Changes to a minibinder against a DUF1795 protein

The target, a DUF1795 domain-containing protein from Nocardioidaceae: MTTSGTPSLSLAVPRRWATFDDPAPGVALVSRAPTPTPSGFTPELTLRTGPVDAPTLADWRREAMAALALQLDDLEVEDTDEVDLDGEPVGYARFSHLIGGIDVVCDQWAWLRGGIGVTLTGTVARVDYADYADLFEDVAATVRTGGGVSARAPGSAPPAGARW

The starting minibinder, 69 residues long: MKIIKTKNYELFVVEVEVDEDYSEEEFALGFFVSLYLSAQGIIVDKESFKKIYEEAVEKGKKFIEELKK

A model of the two together, with the target as the first chain:
């Protein structure tokens, strides 16, 4: 049987943010605050999806974080965990890096289901993190990967060292 | 219409299709574009976003081609 449904997922994003559907390959959604904060950085939520070759969530997240450390300026991992969201194991990381000289903090949640990886990343300037951390966590709690996300055939794997 | 109310904000439920038909190069391009867009702290509307997005894709393709050499 070669049948597959169109894989889908859902999440809830802030009503007043500007939301862009499928802006780039592997970027399923971007939602940006209506204005930058006084820091000059615009808080944002980014949803990425793609196939994952790693056998487990833990293997995937270890490899993905190592790849990010090679790609991002001044990356520092501040926390990692595995949490349970709605009965599903979810990888969590908080890390910081520099974007245009601005110190930003990222909260990232990762789901692995049927060989498909999904990450939700909330990014904000460090000075504003306390004001947005609860929002990012609330959005993460709304993510549903449902039965619409299914395994894919080999040959669709993301590049080695894929950047999540 | 589904709305989730929290302490400080209203959230709208959106459904998103998972696209899995992209190459290794396209996935890397998506990462570059996402980072480029994050660095654009003055994007304030959808028209500006689309313009900057097109710029990011063009620059990303050139960057990836240079890495192959």
């Amino acid at each position: 049987m070669t049948t597959s449904g169109t894989p889908s997922l859902s999440l809830a994003v802030p009503r007043r943010w500007a939301t862009f559907d499928d802006p780039a390959p592997g970027v399923a959604l971007v939602s940006r605050a209506p204005t930058p904060t006084p820091s000059g950085f615009t808080p944002e939520l980014t949803l990425r999806t793609g196939p994952v070759d790693a056998p487990t969530l833990a293997d995937w997240r270890r490899e993905a974080m190592a790849a990010l450390a090679l790609q991002l300026d001044d990356l520092e991992v501040e926390d990692t965990d595995e949490v349970d969201l709605d009965g599903e194991p979810v990888g969590y990381a908080r890390f910081s890096h520099l974007i245009g000289g601005i110190d930003v903090v990222c909260d990232q949640w990762a789901w692995l289901r049927g060989g498909i990886g999904v990450t939700l990343t909330g990014t904000v300037a460090r000075v504003d993190y306390a004001d947005y951390a609860d929002l990012f966590e609330d959005v993460a709690a709304t993510v549903r990967t449902g039965g619409g996300v299914s395994a894919r055939a080999p040959g669709s794997a993301p590049p080695a060292g894929a950047r999540w | 219409m589904k709305i989730i109310k929290t302490k400080n904000y209203e959230l709208f439920v959106v459904e998103v299709e998972v696209d899995e038909d992209y190459s290794e190069e396209e996935f890397a391009l998506g990462f570059f574009v996402s980072l480029y867009l994050s660095a654009q702290g003055i994007i304030v509307d959808k028209e500006s976003f689309k313009k900057i997005y097109e710029e990011a894709v063009e620059k990303g393709k050139k960057f990836i081609e240079e890495l192959k050499k």

In the starting model, the binder's second strand and the following loop ran along target P7 to R15, joined to it by backbone hydrogen bonds. Its first helix lay across target A24 to G26, E44, R48 and L68 to L72, and met the target's C-terminal tail. All structures and binding outcomes here were predicted by computation, and none was measured.

1. With E20->N and F31->D, computed binding went down. Binder F31 had rested against target L68, Q71 and R163; the aspartate kept L68 and formed a salt bridge with target R48. Binder N20 lost target R152, and the pose shifted. The new charge pair may have been poor compensation for the ring, though neither change was isolated.

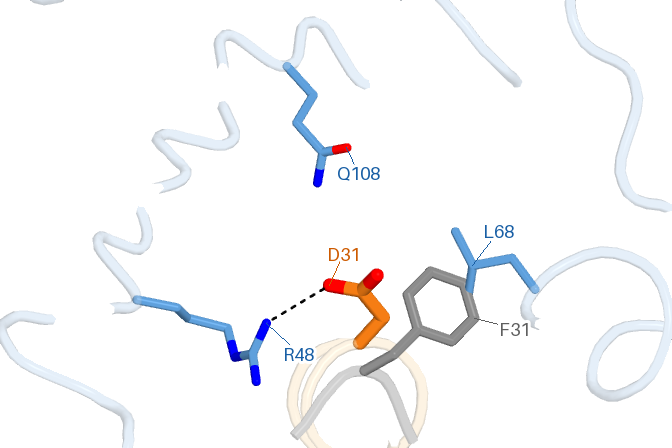
F31->D near target R48 and L68, with the old binder laid onto the new pose, the old side chain gray, the new orange and target residues blue. Throughout, dashed lines are the polar contacts of just the one model drawn; the text follows the consensus of the predictions, so the two can differ.

2. Y9->G with E24->K left computed binding about the same. Removing the tyrosine gave up target L135, while binder N8 gained a hydrogen bond to target D138. The lysine touched target P159 just as the glutamate had. The starting design remained the parent sequence.

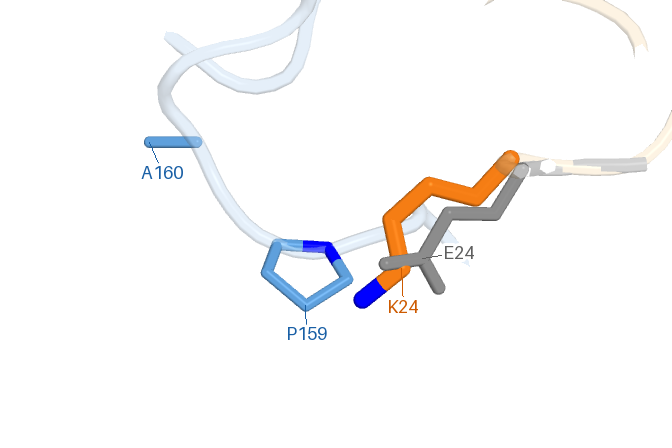
E24->K beside target P159 and A160.

3. E10->V ranked far worse, and the binder could no longer be placed reliably. Binder E10 had held target R15 through both a backbone hydrogen bond and a salt bridge. Valine can still pair as a strand, so the missing side-chain interaction was the likelier cause.

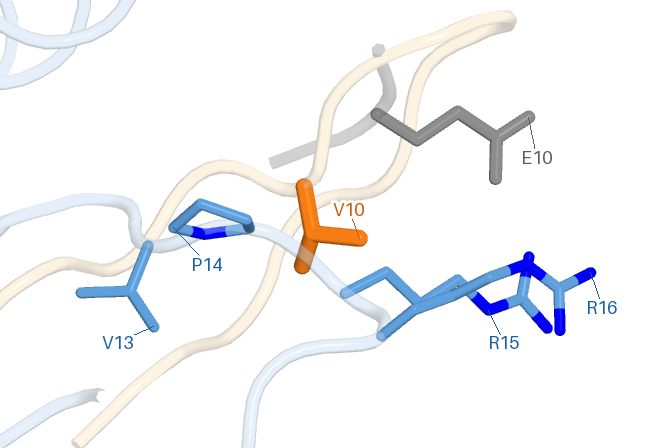
E10->V near target R15, laid onto the earlier pose.

4. V16->Q with Q40->D was computed to be strongly unfavorable, leaving no dependable binding arrangement. Binder V16 had sat among target L9, A28, L29 and L47, while the Q40 backbone bonded to target R32. A polar amide may have suited that greasy patch poorly, but the aspartate could also have contributed.

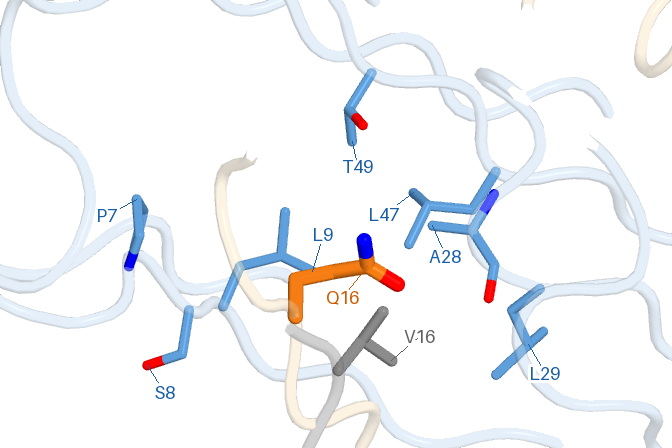
V16->Q among target L9, L29 and L47, laid onto the earlier pose.

5. S38->Y underperformed badly in silico. The binder's small serine had hydrogen-bonded to target E44, and with tyrosine no convincing complex emerged. Probably the rigid ring was too bulky for this spot.

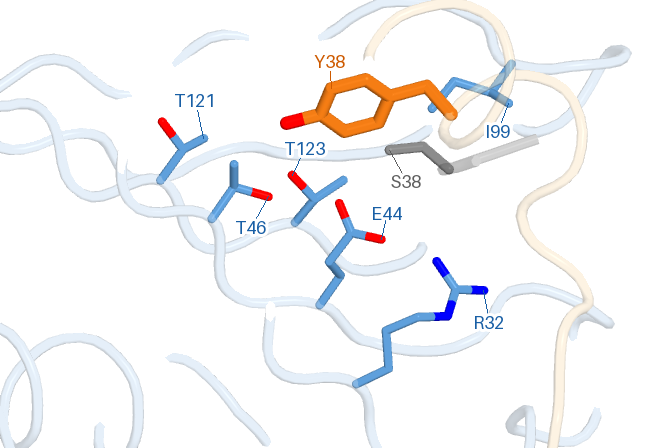
S38->Y near target R32, E44 and I99.

6. Y9->G with E24->P ranked level with the parent sequence and was not kept. Binder N8 took over the tyrosine's contact with target L135 and bonded to target D138. The proline still met target P159, and was perhaps tolerated because it lay at the start of the helix.

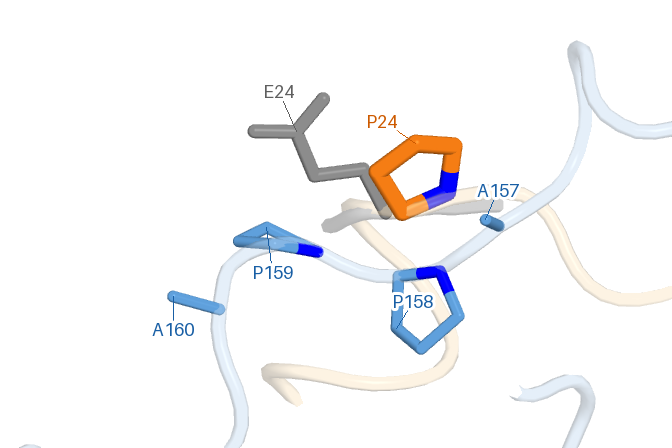
E24->P beside target A157 to A160.

7. F12->E with G41->P raised computed binding, and both were carried forward. Binder position 12 kept its backbone bond to target V13 and its contact with R15, position 41 kept its bond to target T42, and binder Y9 gained target P14. Glutamate may have complemented the arginine's charge, or proline may have stiffened the loop; the contacts did not settle it.

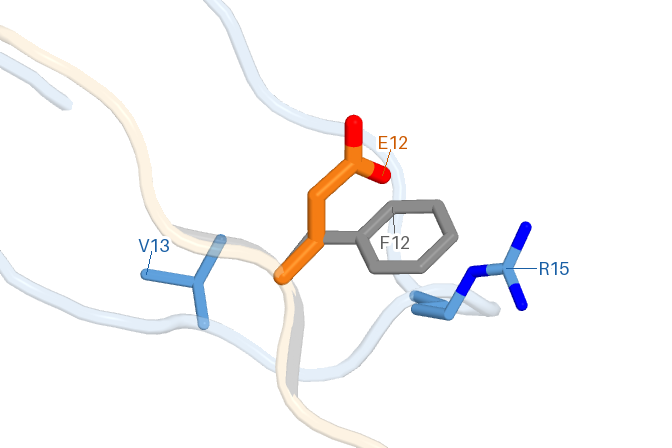
F12->E beside target V13 and R15.

8. E20->A outperformed the new parent sequence in silico and was retained. In that parent, binder E20 had no stable partner, whereas alanine settled against target G50, P51 and I116. The neighboring binder D19 also gained a backbone hydrogen bond to target T49. A small nonpolar residue apparently let the loop approach more closely.

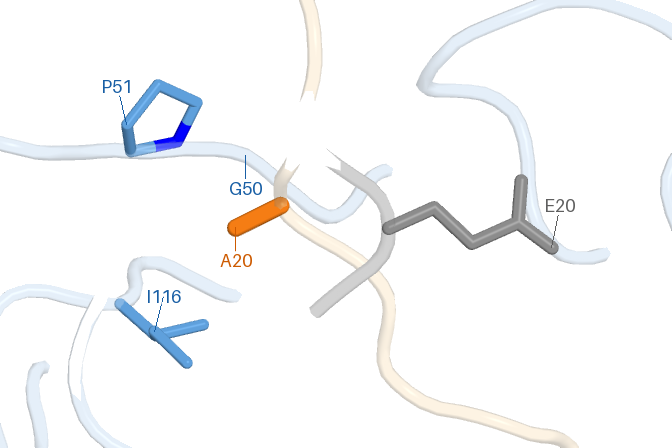
E20->A near target G50, P51 and I116, with the old binder laid onto the new pose.

9. The reversions E12->F and A20->E sent computed binding sharply down. Phenylalanine lay against target V13, P14 and R15, but the restored glutamate lost target G50 and P51. This agreed with the preference for alanine at binder position 20, without establishing the share of position 12.

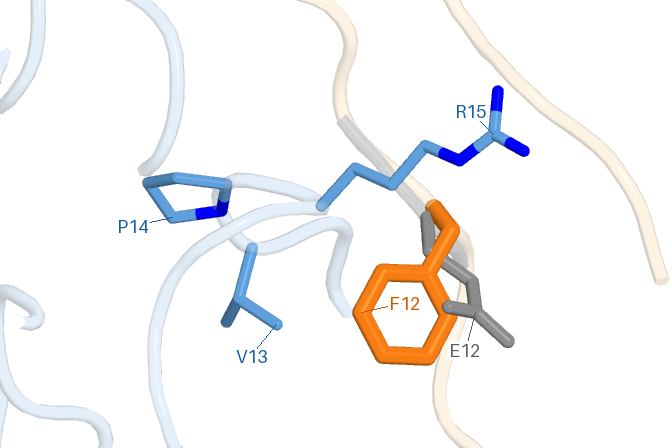
E12->F beside target V13, P14 and R15.

10. S38->Q made little difference to computed binding and was not adopted. Glutamine preserved the hydrogen bond to target E44 and also reached target F41 and I99. Its flexibility may have let it fit where tyrosine had not, although the added contacts brought no evident gain.

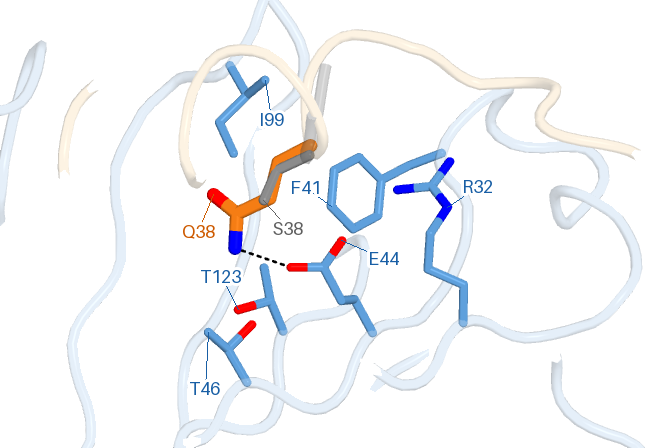
S38->Q near target F41, E44 and I99.

11. V16->Y with V44->A was computed to be roughly neutral, so the parent sequence stood. Tyrosine kept the backbone bond to target L9 and the contact with L29, trading packing against target L9 and L47 for L11 and a hydrogen bond to D21. Binder V44 had only grazed target A18, so alanine had little to lose.

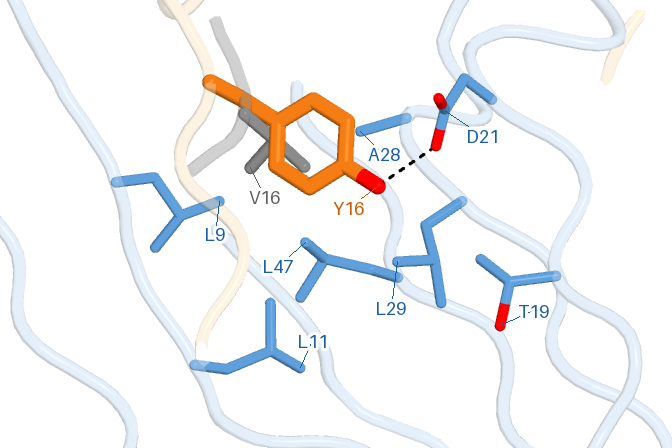
V16->Y among target L9, L11, D21 and L29.

12. The design carrying L11->Y and I43->A ranked worse. Tyrosine retained target A12, V13 and P14, reached V139 and bonded to D138, while binder T6 lost its contact with that aspartate. Binder position 43 had no lasting contact before or after. These contacts did not clearly explain the decline.

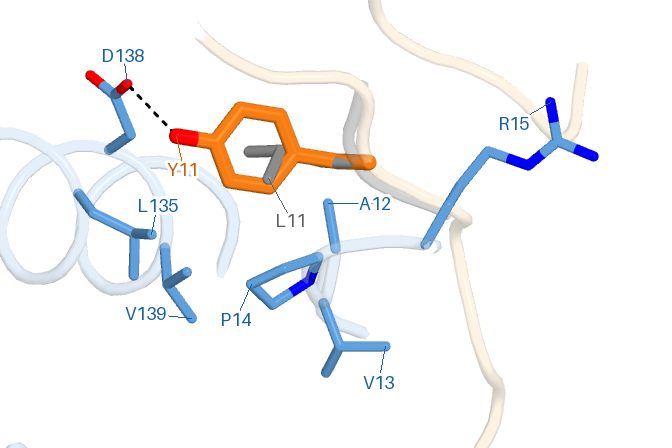
L11->Y near target P14, D138 and V139.

13. V16->A with Y22->S was computed to be favorable and gave the next parent sequence. Alanine held target L9 but released L29 and L47; serine lost the tyrosine's hydrogen bond to target G26 and only brushed P25. Meanwhile binder V14 gained target V13 and L29. The smaller side chains may together have let the strand seat differently.

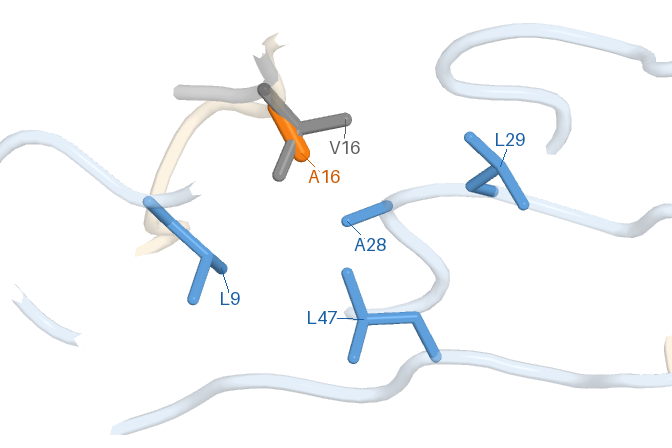
V16->A near target L9, L29 and L47.

14. Computed binding fell steeply with E24->K and S38->Q. Lysine lost the glutamate's contact with target A157, glutamine bonded to target T123 instead of E44, and binder F31 lost target A162 and W164. Each change had appeared in a neutral design earlier, so their cost seemingly depended on the combination or on the altered parent sequence.

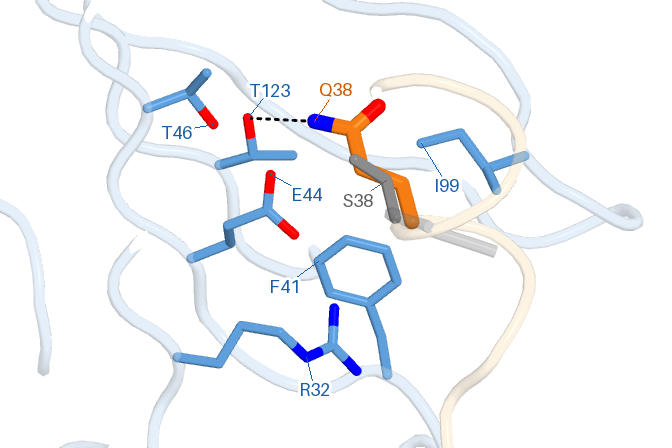
S38->Q near target E44, I99 and T123.

15. F31->Q ranked far worse. The binder's ring had been enclosed by target R48, L68, Q71 and L72 and the tail residues A162 to W164. Glutamine offered only a hydrogen bond to R48, and binder S34 lost its own bond to that arginine. This single change pointed to a need for broad nonpolar packing here.

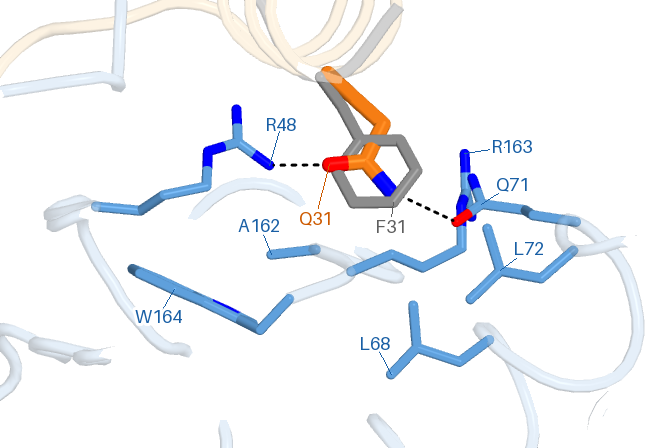
F31->Q among target R48, L68, L72 and W164.

16. V18->T with F27->D greatly underperformed in silico. Threonine kept target I116 and added L9 and T49. Aspartate replaced the ring's packing against target G26, G50, P51 and R163 with a salt bridge to R163. Losing the ring seemed the likelier cost, although the threonine was not tested alone.

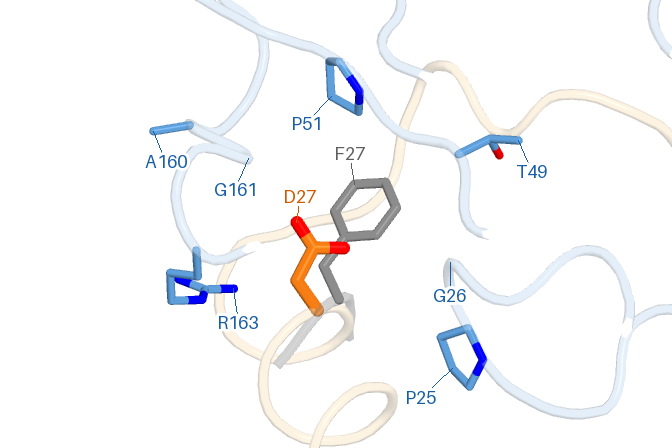
F27->D near target G26, P51 and R163.

17. E17->K with I42->P was computed to be highly unfavorable. Binder position 17 remained at the fringe of target A28 and T49, and proline still met target P36. Farther away, binder Y9, V14 and V18 lost target P14, L29 and I116, respectively. The local contacts offered no clear explanation.

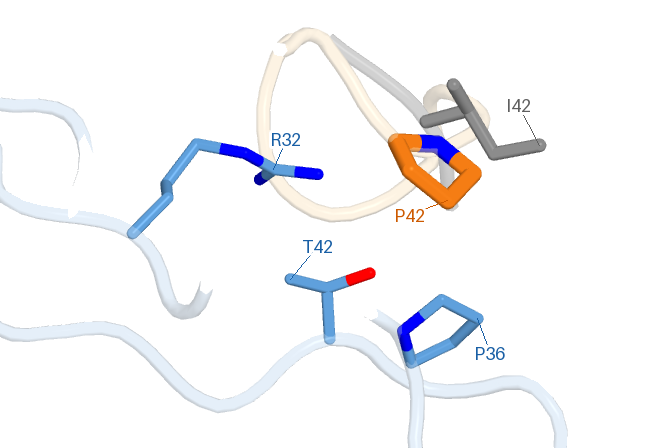
I42->P beside target R32, P36 and T42.

18. With F31->Q and A39->K, computed binding dropped a long way. Lysine made firmer contact with target I99 than alanine had, but glutamine only skimmed target R48, L68 and Q71, and binder S34 again lost its bond to R48. The missing ring probably sufficed to explain this, given design 15.

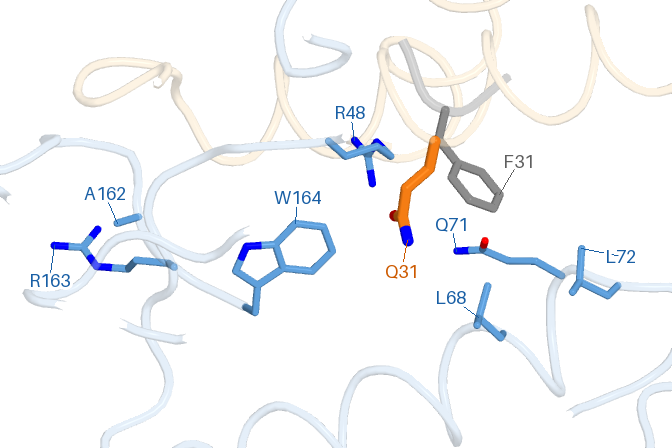
F31->Q near target R48, L68 and Q71.

The best sequence was design 13, which carried F12->E, V16->A, E20->A, Y22->S and G41->P and ranked far better than the start, with a confidently predicted interface: MKIIKTKNYELEVVEAEVDADSSEEEFALGFFVSLYLSAQPIIVDKESFKKIYEEAVEKGKKFIEELKK

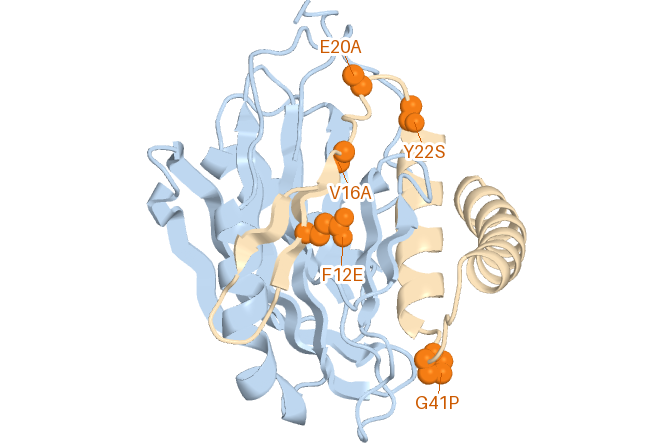
The final complex, with the target pale blue, the binder pale orange and side chains that differ from the start as orange spheres.

Overall, the predictions favored a binder that paired a strand with target L9 to R15 and presented aromatic rings from its first helix. On the strand, they favored glutamate at binder position 10 facing target R15, with binder L11 and V14 supplying nonpolar packing. In the following loop they preferred a small alanine at position 20. Binder E12 with P41, and A16 with S22, were favored as pairs, so no member earned separate credit.

On the helix, the predictions favored binder F31 between target L68, L72 and the tail, probably F27 against target G26 and P51, and a small polar residue at 38 able to bond to target E44. They argued against valine at binder position 10, tyrosine at 38, and exchanging either helix ring for a polar or charged group, even one that made a new hydrogen bond or salt bridge.